Antibody Fv designs against an Eggerthellaceae helix-turn-helix transcriptional regulator

Target sequence (possibly one domain of the regulator): MNGDFKIGLGTAIRMRRAKANLKKEQFALMVGINRLTLRKIESGTANPQLDVLLKIANGLDVPISTLFFEGEALAREFAEKRPFA

Starting Fv: VH: DVQLQESGPSLVKPSQTLSLTCSVTGDSITLRIWSWIRKFPGNRLEYMGYVSAGGDASYNPSLKSRISITRDTSKNQYYLDLNSVTTEDTATYYCANWTGRYWGQGTLVTVSA VL: DIVLTQSPATLSVTPGNSVSLSCRASQSVGFALHWYQQKSHESPRLLIKAADTLVSGIPSRFSGSGSGTDFTLSINSVETEDFGMYFCQQRYNGRVTFGGGTKLEIK

This is the structural model for those sequences.
Amino acid sequence: MNGDFKIGLGTAIRMRRAKANLKKEQFALMVGINRLTLRKIESGTANPQLDVLLKIANGLDVPISTLFFEGEALAREFAEKRPFA
Amino acid sequence: DVQLQESGPSLVKPSQTLSLTCSVTGDSITLRIWSWIRKFPGNRLEYMGYVSAGGDASYNPSLKSRISITRDTSKNQYYLDLNSVTTEDTATYYCANWTGRYWGQGTLVTVSA
Amino acid sequence: DIVLTQSPATLSVTPGNSVSLSCRASQSVGFALHWYQQKSHESPRLLIKAADTLVSGIPSRFSGSGSGTDFTLSINSVETEDFGMYFCQQRYNGRVTFGGGTKLEIK
Repeated sequence: MNGDFKIGLGTAIRMRRAKANLKKEQFALMVGINRLTLRKIESGTANPQLDVLLKIANGLDVPISTLFFEGEALAREFAEKRPFA
Repeated sequence: DVQLQESGPSLVKPSQTLSLTCSVTGDSITLRIWSWIRKFPGNRLEYMGYVSAGGDASYNPSLKSRISITRDTSKNQYYLDLNSVTTEDTATYYCANWTGRYWGQGTLVTVSA
Repeated sequence: DIVLTQSPATLSVTPGNSVSLSCRASQSVGFALHWYQQKSHESPRLLIKAADTLVSGIPSRFSGSGSGTDFTLSINSVETEDFGMYFCQQRYNGRVTFGGGTKLEIK
């Protein structure tokens, strides 16, 4: 659940950034976060502070609640596809 | 909830520096990307540049030698400085966030001898 | 820079009729195309983001479509409050440009 959520949230962020065709380095600079932090968030391996997530959401022009909803939906899909769970 | 207000002179003489302030309320300027846009007579819009949430600026290349965008996080304000103005810089100047959801009212700046 | 060409420059319409406004990009901008309305003495107002996403609070008679280089803003059953200027904007790769605008006026 929690590990799948971080992967789901990171996937939702990456997909929206890609739709805007913003490279990770460019987007990180624009929203004022470290590029390595963005990489870890998008891969689901970070535990970011709330302000980092707010900066990302504002840069993507979405409510943070939408990112969380999408993250939860993706996490649910990932867990349902995992065999022998 | 987020509001922007431009302030500064309405009349600037040629060769002077045009300096404007955008005051932001309802959110910290460190959480968003903030822009300056201008509208010329004849309804042409030009994007001038932005200051990032981290404080770095990016400028329209056509203005790069003359423009500076800075901020003061303690006042929750960001600024436009445009050097060496001519009458062709006469426009309505707007502050806005990067995504265009929030705009100031705009301020007309006339450059005239 | 990516040039956005809007057509027509002026569109005269009787309220109640529907219209479509065109924005063409000089190169692909994917879905990074946005539409604004600006009435006299007002600031620009975002209508459509990311080609086709209606902004909260904007009437549903507005819609957007397209991707790549060809984009359309549609207004179904124009109302008197809709007259004014319409601009497209692209933010592809973080470089921002605007179209020249379309004036929507009463016939």

The site spanned the target's helix and loop residues from K19 to V31, along with a stretch around K55, N58 and D61. In the starting design, the heavy chain surrounded target M30, the light chain met target N21, and both reached target D61. Binder residues are marked heavy or light, and numbering is sequential along each chain. None of these antibodies was made or tested, so all structures and outcomes are predictions.

Design 1 combined heavy A53→I, light F31→W and light Y92→K, and scored above the start. Heavy I53 kept the backbone hydrogen bond to target M30 and the packing on V31 while extending to K55, plausibly covering more nonpolar surface. Light W31 still lay against target K19, and light K92 touched target N21 without the tyrosine's hydrogen bond. Among other shifts, heavy Y50 gained a hydrogen bond to target Q26. No single replacement could be credited, and all three entered the working design.

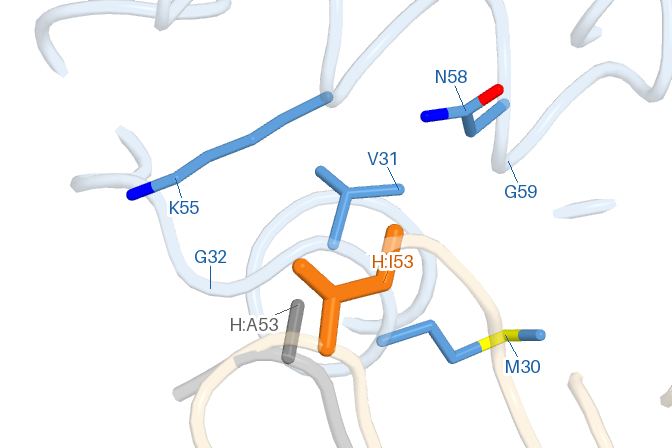
Heavy A53→I near target M30, V31 and K55, with the old side chain gray, the new one orange and target residues blue. In every panel, a dashed line is a polar contact in that particular model; some don't hold up in repeat predictions, and the text doesn't count them.

Design 2, with heavy I33→V, light K49→Y and light G94→N, ranked far lower than the working design. The smaller valine still met target M30, though perhaps less snugly. The tyrosine lost the lysine's faint contact with target D61 and removed a positive charge near that acid. The asparagine only grazed the target but may have disturbed its loop, since neighboring light N93 lost its hydrogen bond to the target K23 backbone.

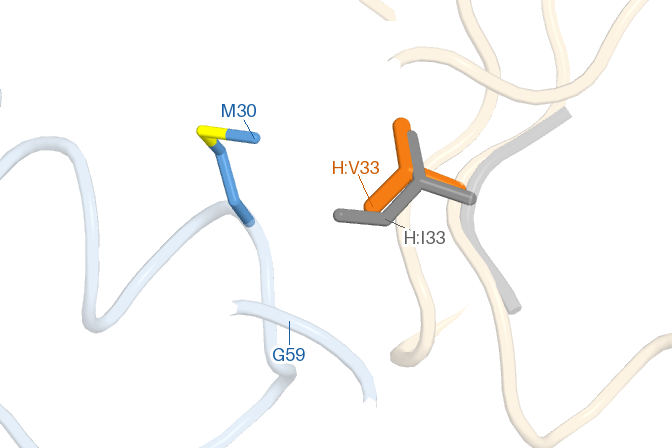
Heavy I33→V beside target M30 and G59.

In design 3, light G30→D and light D52→L were predicted to diminish binding. The new aspartate hydrogen-bonded to target N21, but the leucine gave up a salt bridge to target K19, and light W31 and light A32 came away from target K19 and A20. These losses apparently outweighed the added bond.

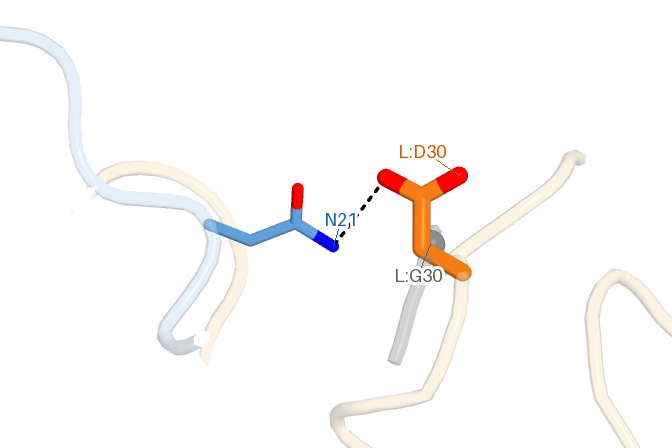
Light G30→D beside target N21.

Design 4 carried heavy T99→E, light V29→A and light G30→D, and scored far below the working design. The glutamate lost the threonine's hydrogen bond to target D61 and set one acid against another, a likely source of repulsion. Light A29 preserved the backbone bond to target N21, which light D30 only brushed this time.

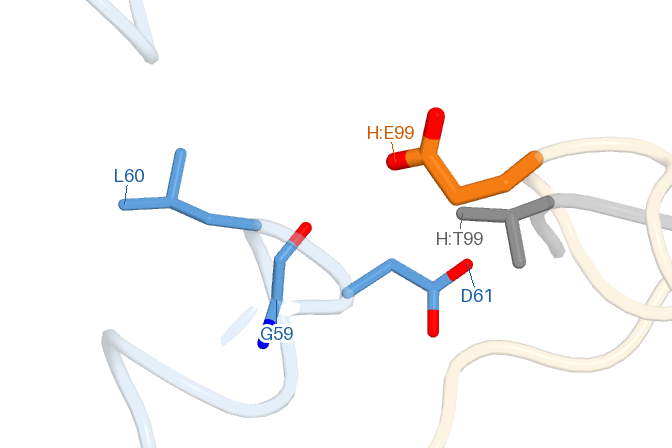
Heavy T99→E with target G59, L60 and D61.

Heavy Y50→T and heavy I53→Q made design 5 much less likely to bind, by the model. The tyrosine had packed against target M30 and hydrogen-bonded to Q26, whereas the short threonine made no lasting contact. The glutamine retained the isoleucine's contacts and added a bond to the target K55 backbone, so the missing ring seemed the likelier cause.

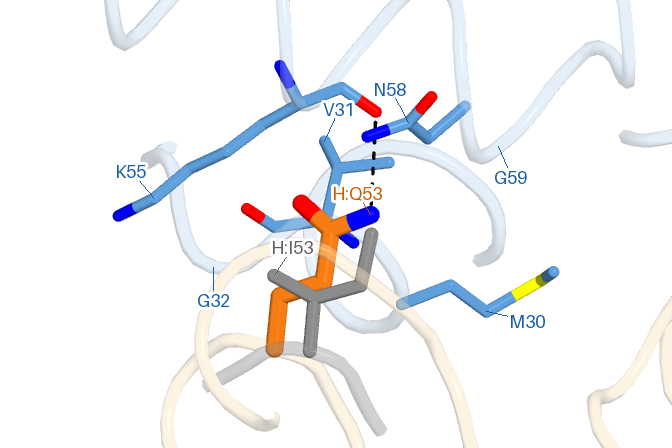
Heavy I53→Q among target M30, V31 and K55.

Design 6 paired heavy I53→V with light K92→Y and ranked far lower. The isoleucine had touched target M30, V31 and K55, and the lysine target N21. The altered Fv could not be placed reliably on the target, leaving no new contacts to explain the drop.

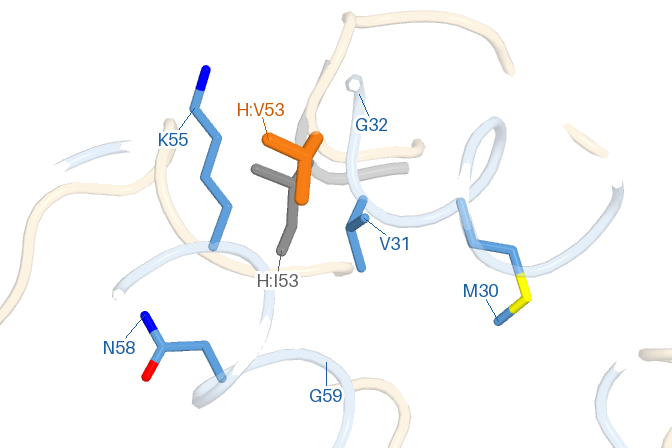
Heavy I53→V with target M30, V31 and K55.

Design 7 introduced heavy G54→Q and light G30→L, which were predicted to destabilize the complex. The glutamine rested on target G32, which the glycine had only skimmed, and the leucine remained marginal to target N21. The contacts did not explain the result, although the loops may have benefited from glycine's backbone freedom.

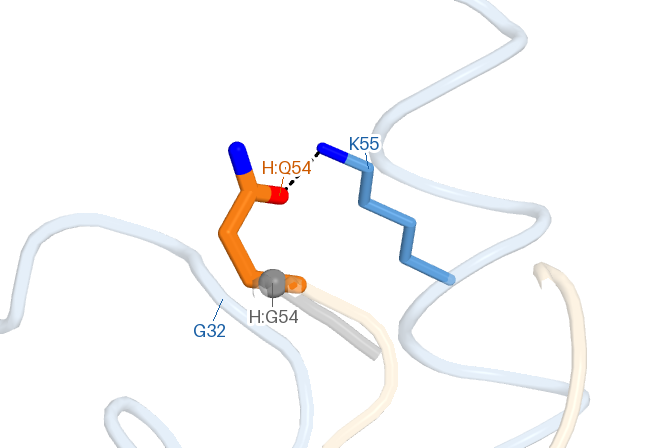
Heavy G54→Q near target G32 and K55.

With heavy L31→N and light A32→S, design 8 ranked higher. The alanine had simply packed against target A20, while the serine hydrogen-bonded to its backbone, a plausible use for a small hydroxyl at the end of a helix. The asparagine had only slight contact with target N58 in place of a backbone bond, and heavy R101 lost its salt bridge to target D61, so the contacts explained the gain only partly. Both replacements joined the working design.

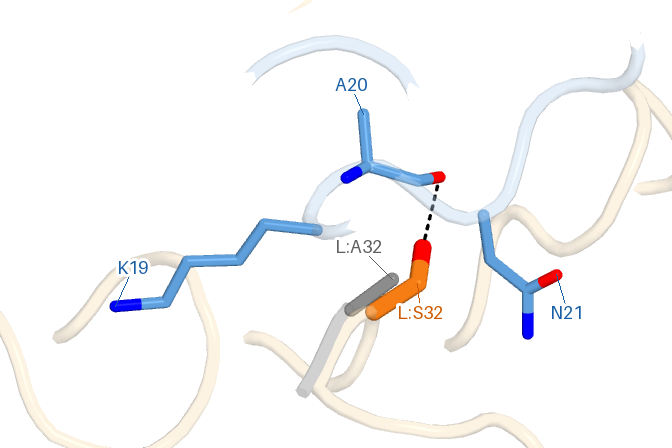
Light A32→S beside target K19, A20 and N21.

Design 9 brought in heavy Y50→L, heavy T99→Y and light N93→L, and scored far below the updated working design. Heavy L50 hardly reached target M30 and could not bond to Q26. Heavy Y99 spread over target G59 to D61, trading the D61 hydrogen bond for one to the G59 backbone. Light L93 kept the backbone pairing with target N21 but lost the bond to K23. Losing these polar contacts and the ring on target M30 probably cost more than the new packing returned.

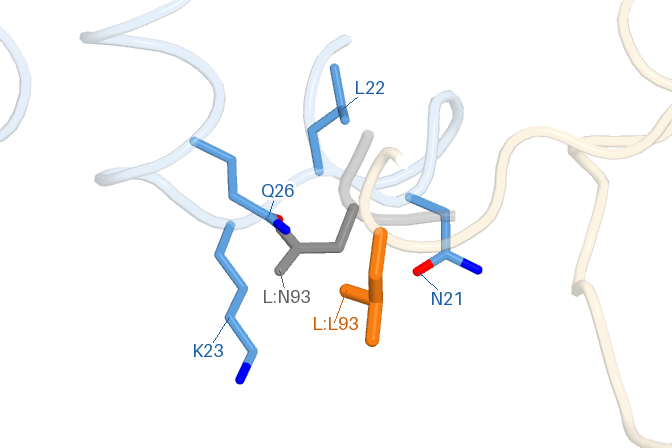
Light N93→L with target N21, K23 and Q26.

In design 10, heavy I29→V and heavy W98→F were predicted to boost binding. Neither residue at heavy position 29 held a contact with the target, and both aromatics lay against target M30. Heavy R101 regained its salt bridge to target D61, perhaps because the smaller side chains let the loops settle differently. The pair was carried forward.

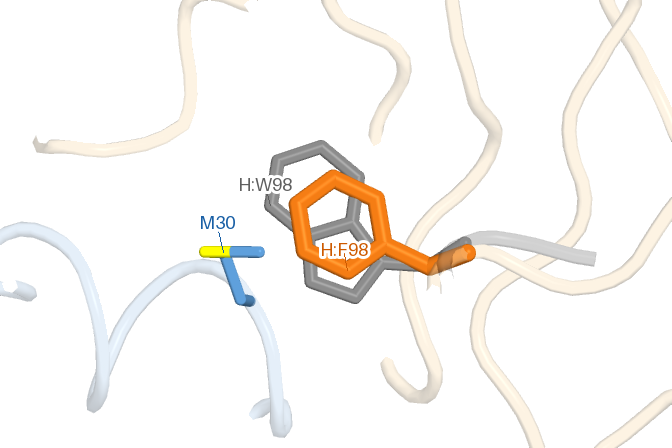
Heavy W98→F beside target M30.

Design 11, carrying heavy R101→G and light N93→S, was far less likely to bind, by the model. No dependable arrangement of the complex emerged. Glycine could not supply the arginine's salt bridge to target D61, and serine may have been too short to replace the asparagine along target N21, K23 and Q26.

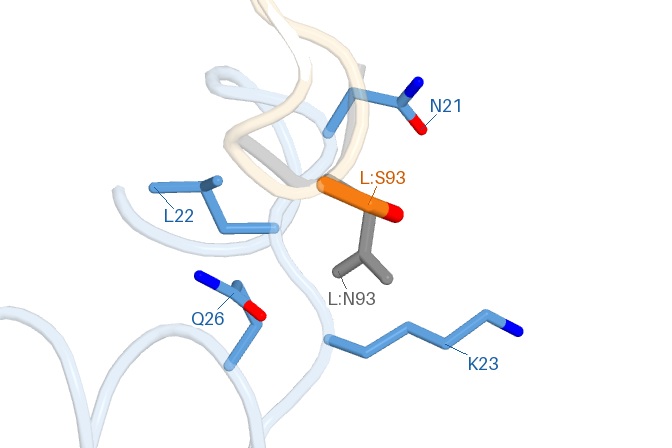
Light N93→S with target N21, K23 and Q26.

Heavy S52→T and heavy T99→F left design 12 about level with the working design. Heavy T52 added target L29 to its contact with M30, and heavy F99 covered target G59 and D61 without the former hydrogen bond. Heavy R32 and heavy R101 lost their salt bridges to target D61. Extra packing may have offset the polar losses, and neither replacement was kept.

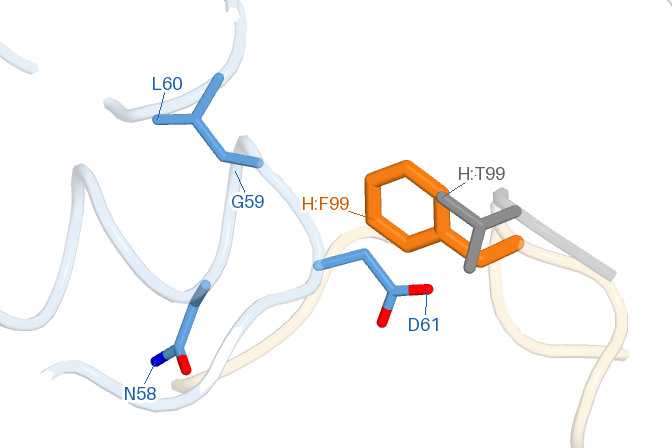
Heavy T99→F near target G59 and D61.

Design 13 used heavy F98→Y and light K92→Q, and its rank was essentially unchanged. The new residues preserved the packing on target M30 and N21, respectively, although heavy I53 slipped off target K55. This suggested some tolerance for an added hydroxyl at the first position and a lost charge at the second. The working design stayed as it was.

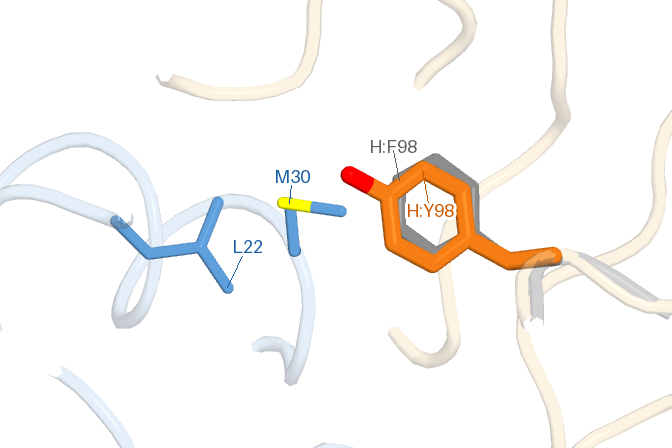
Heavy F98→Y beside target L22 and M30.

Design 14 combined heavy N31→R with light K92→Y and ranked lower. In the working design, heavy N31 now had a backbone hydrogen bond to target N58, which dwindled to a glancing contact with arginine. The tyrosine met target N21 as the lysine had, and heavy I53 lost its packing on target K55. Because design 13 tolerated that last loss, the missing bond or the bulkier tyrosine seemed more likely responsible.

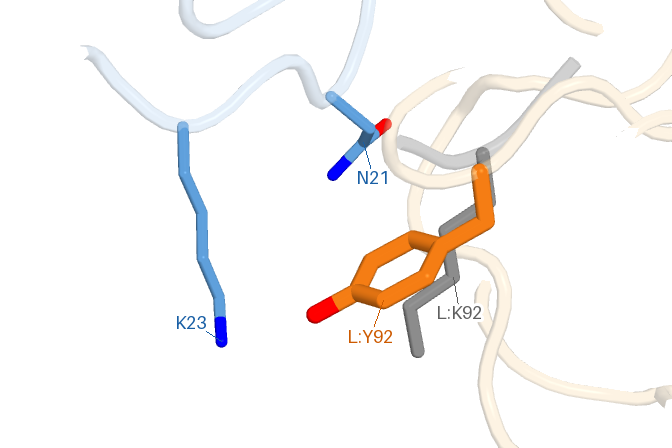
Light K92→Y near target N21 and K23.

Design 15 contained heavy Y50→L, heavy D56→M and light N93→E, and scored far below the working design. Its placement was too uncertain to assign contacts. Heavy D56 had scarcely touched target L29, so the likelier costs were removing the tyrosine from target Q26 and M30 and the asparagine from the target N21 to K23 loop.

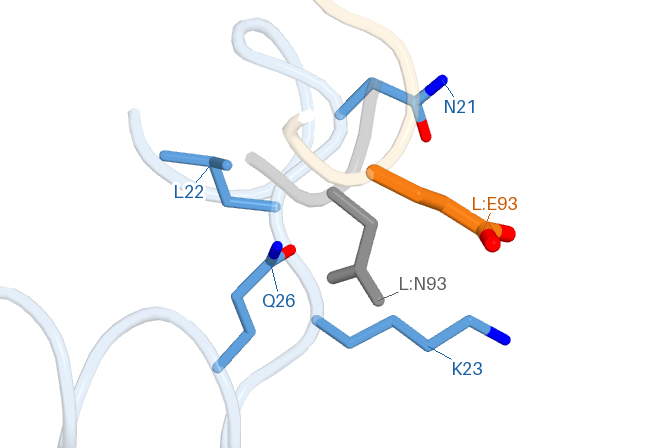
Light N93→E with target N21, K23 and Q26.

Design 10 was the best overall and ranked far higher than the start, with a confidently predicted interface. Its heavy chain carried I29→V, L31→N, A53→I and W98→F, and its light chain F31→W, A32→S and Y92→K.

Final Fv: VH: DVQLQESGPSLVKPSQTLSLTCSVTGDSVTNRIWSWIRKFPGNRLEYMGYVSIGGDASYNPSLKSRISITRDTSKNQYYLDLNSVTTEDTATYYCANFTGRYWGQGTLVTVSA VL: DIVLTQSPATLSVTPGNSVSLSCRASQSVGWSLHWYQQKSHESPRLLIKAADTLVSGIPSRFSGSGSGTDFTLSINSVETEDFGMYFCQQRKNGRVTFGGGTKLEIK

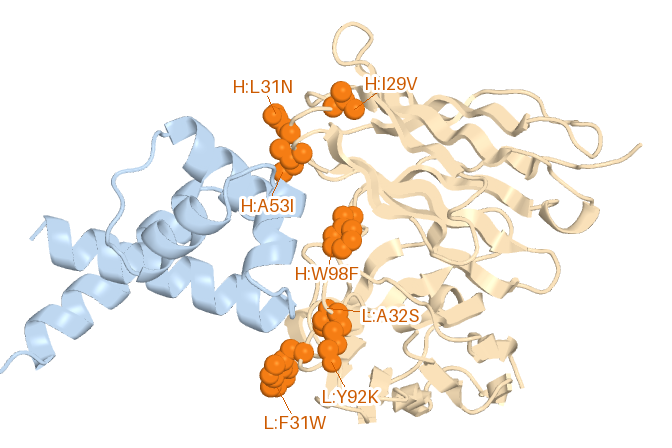
The final complex, with the target pale blue, the binder pale orange and side chains that differ from the start as orange spheres.

Overall, the predictions favored nonpolar and aromatic packing around target M30 and V31, supplied by heavy I33, heavy I53, heavy F98 (or tyrosine) and heavy Y50, which also bonded to target Q26. At target D61 they favored positive charge from heavy R32 and heavy R101 with a hydroxyl at heavy position 99, though a design with phenylalanine there held level. Along target K19 to K23, the preferred set was an aromatic at light 31, a small hydrogen-bond donor at light 32, an acid at light 52 and asparagine at light 93. The changes to avoid were replacing heavy Y50 or light N93, putting an acid beside target D61, and adding side chains at the loop glycines near the site. Since every design changed several residues, these preferences for individual positions remained inferences.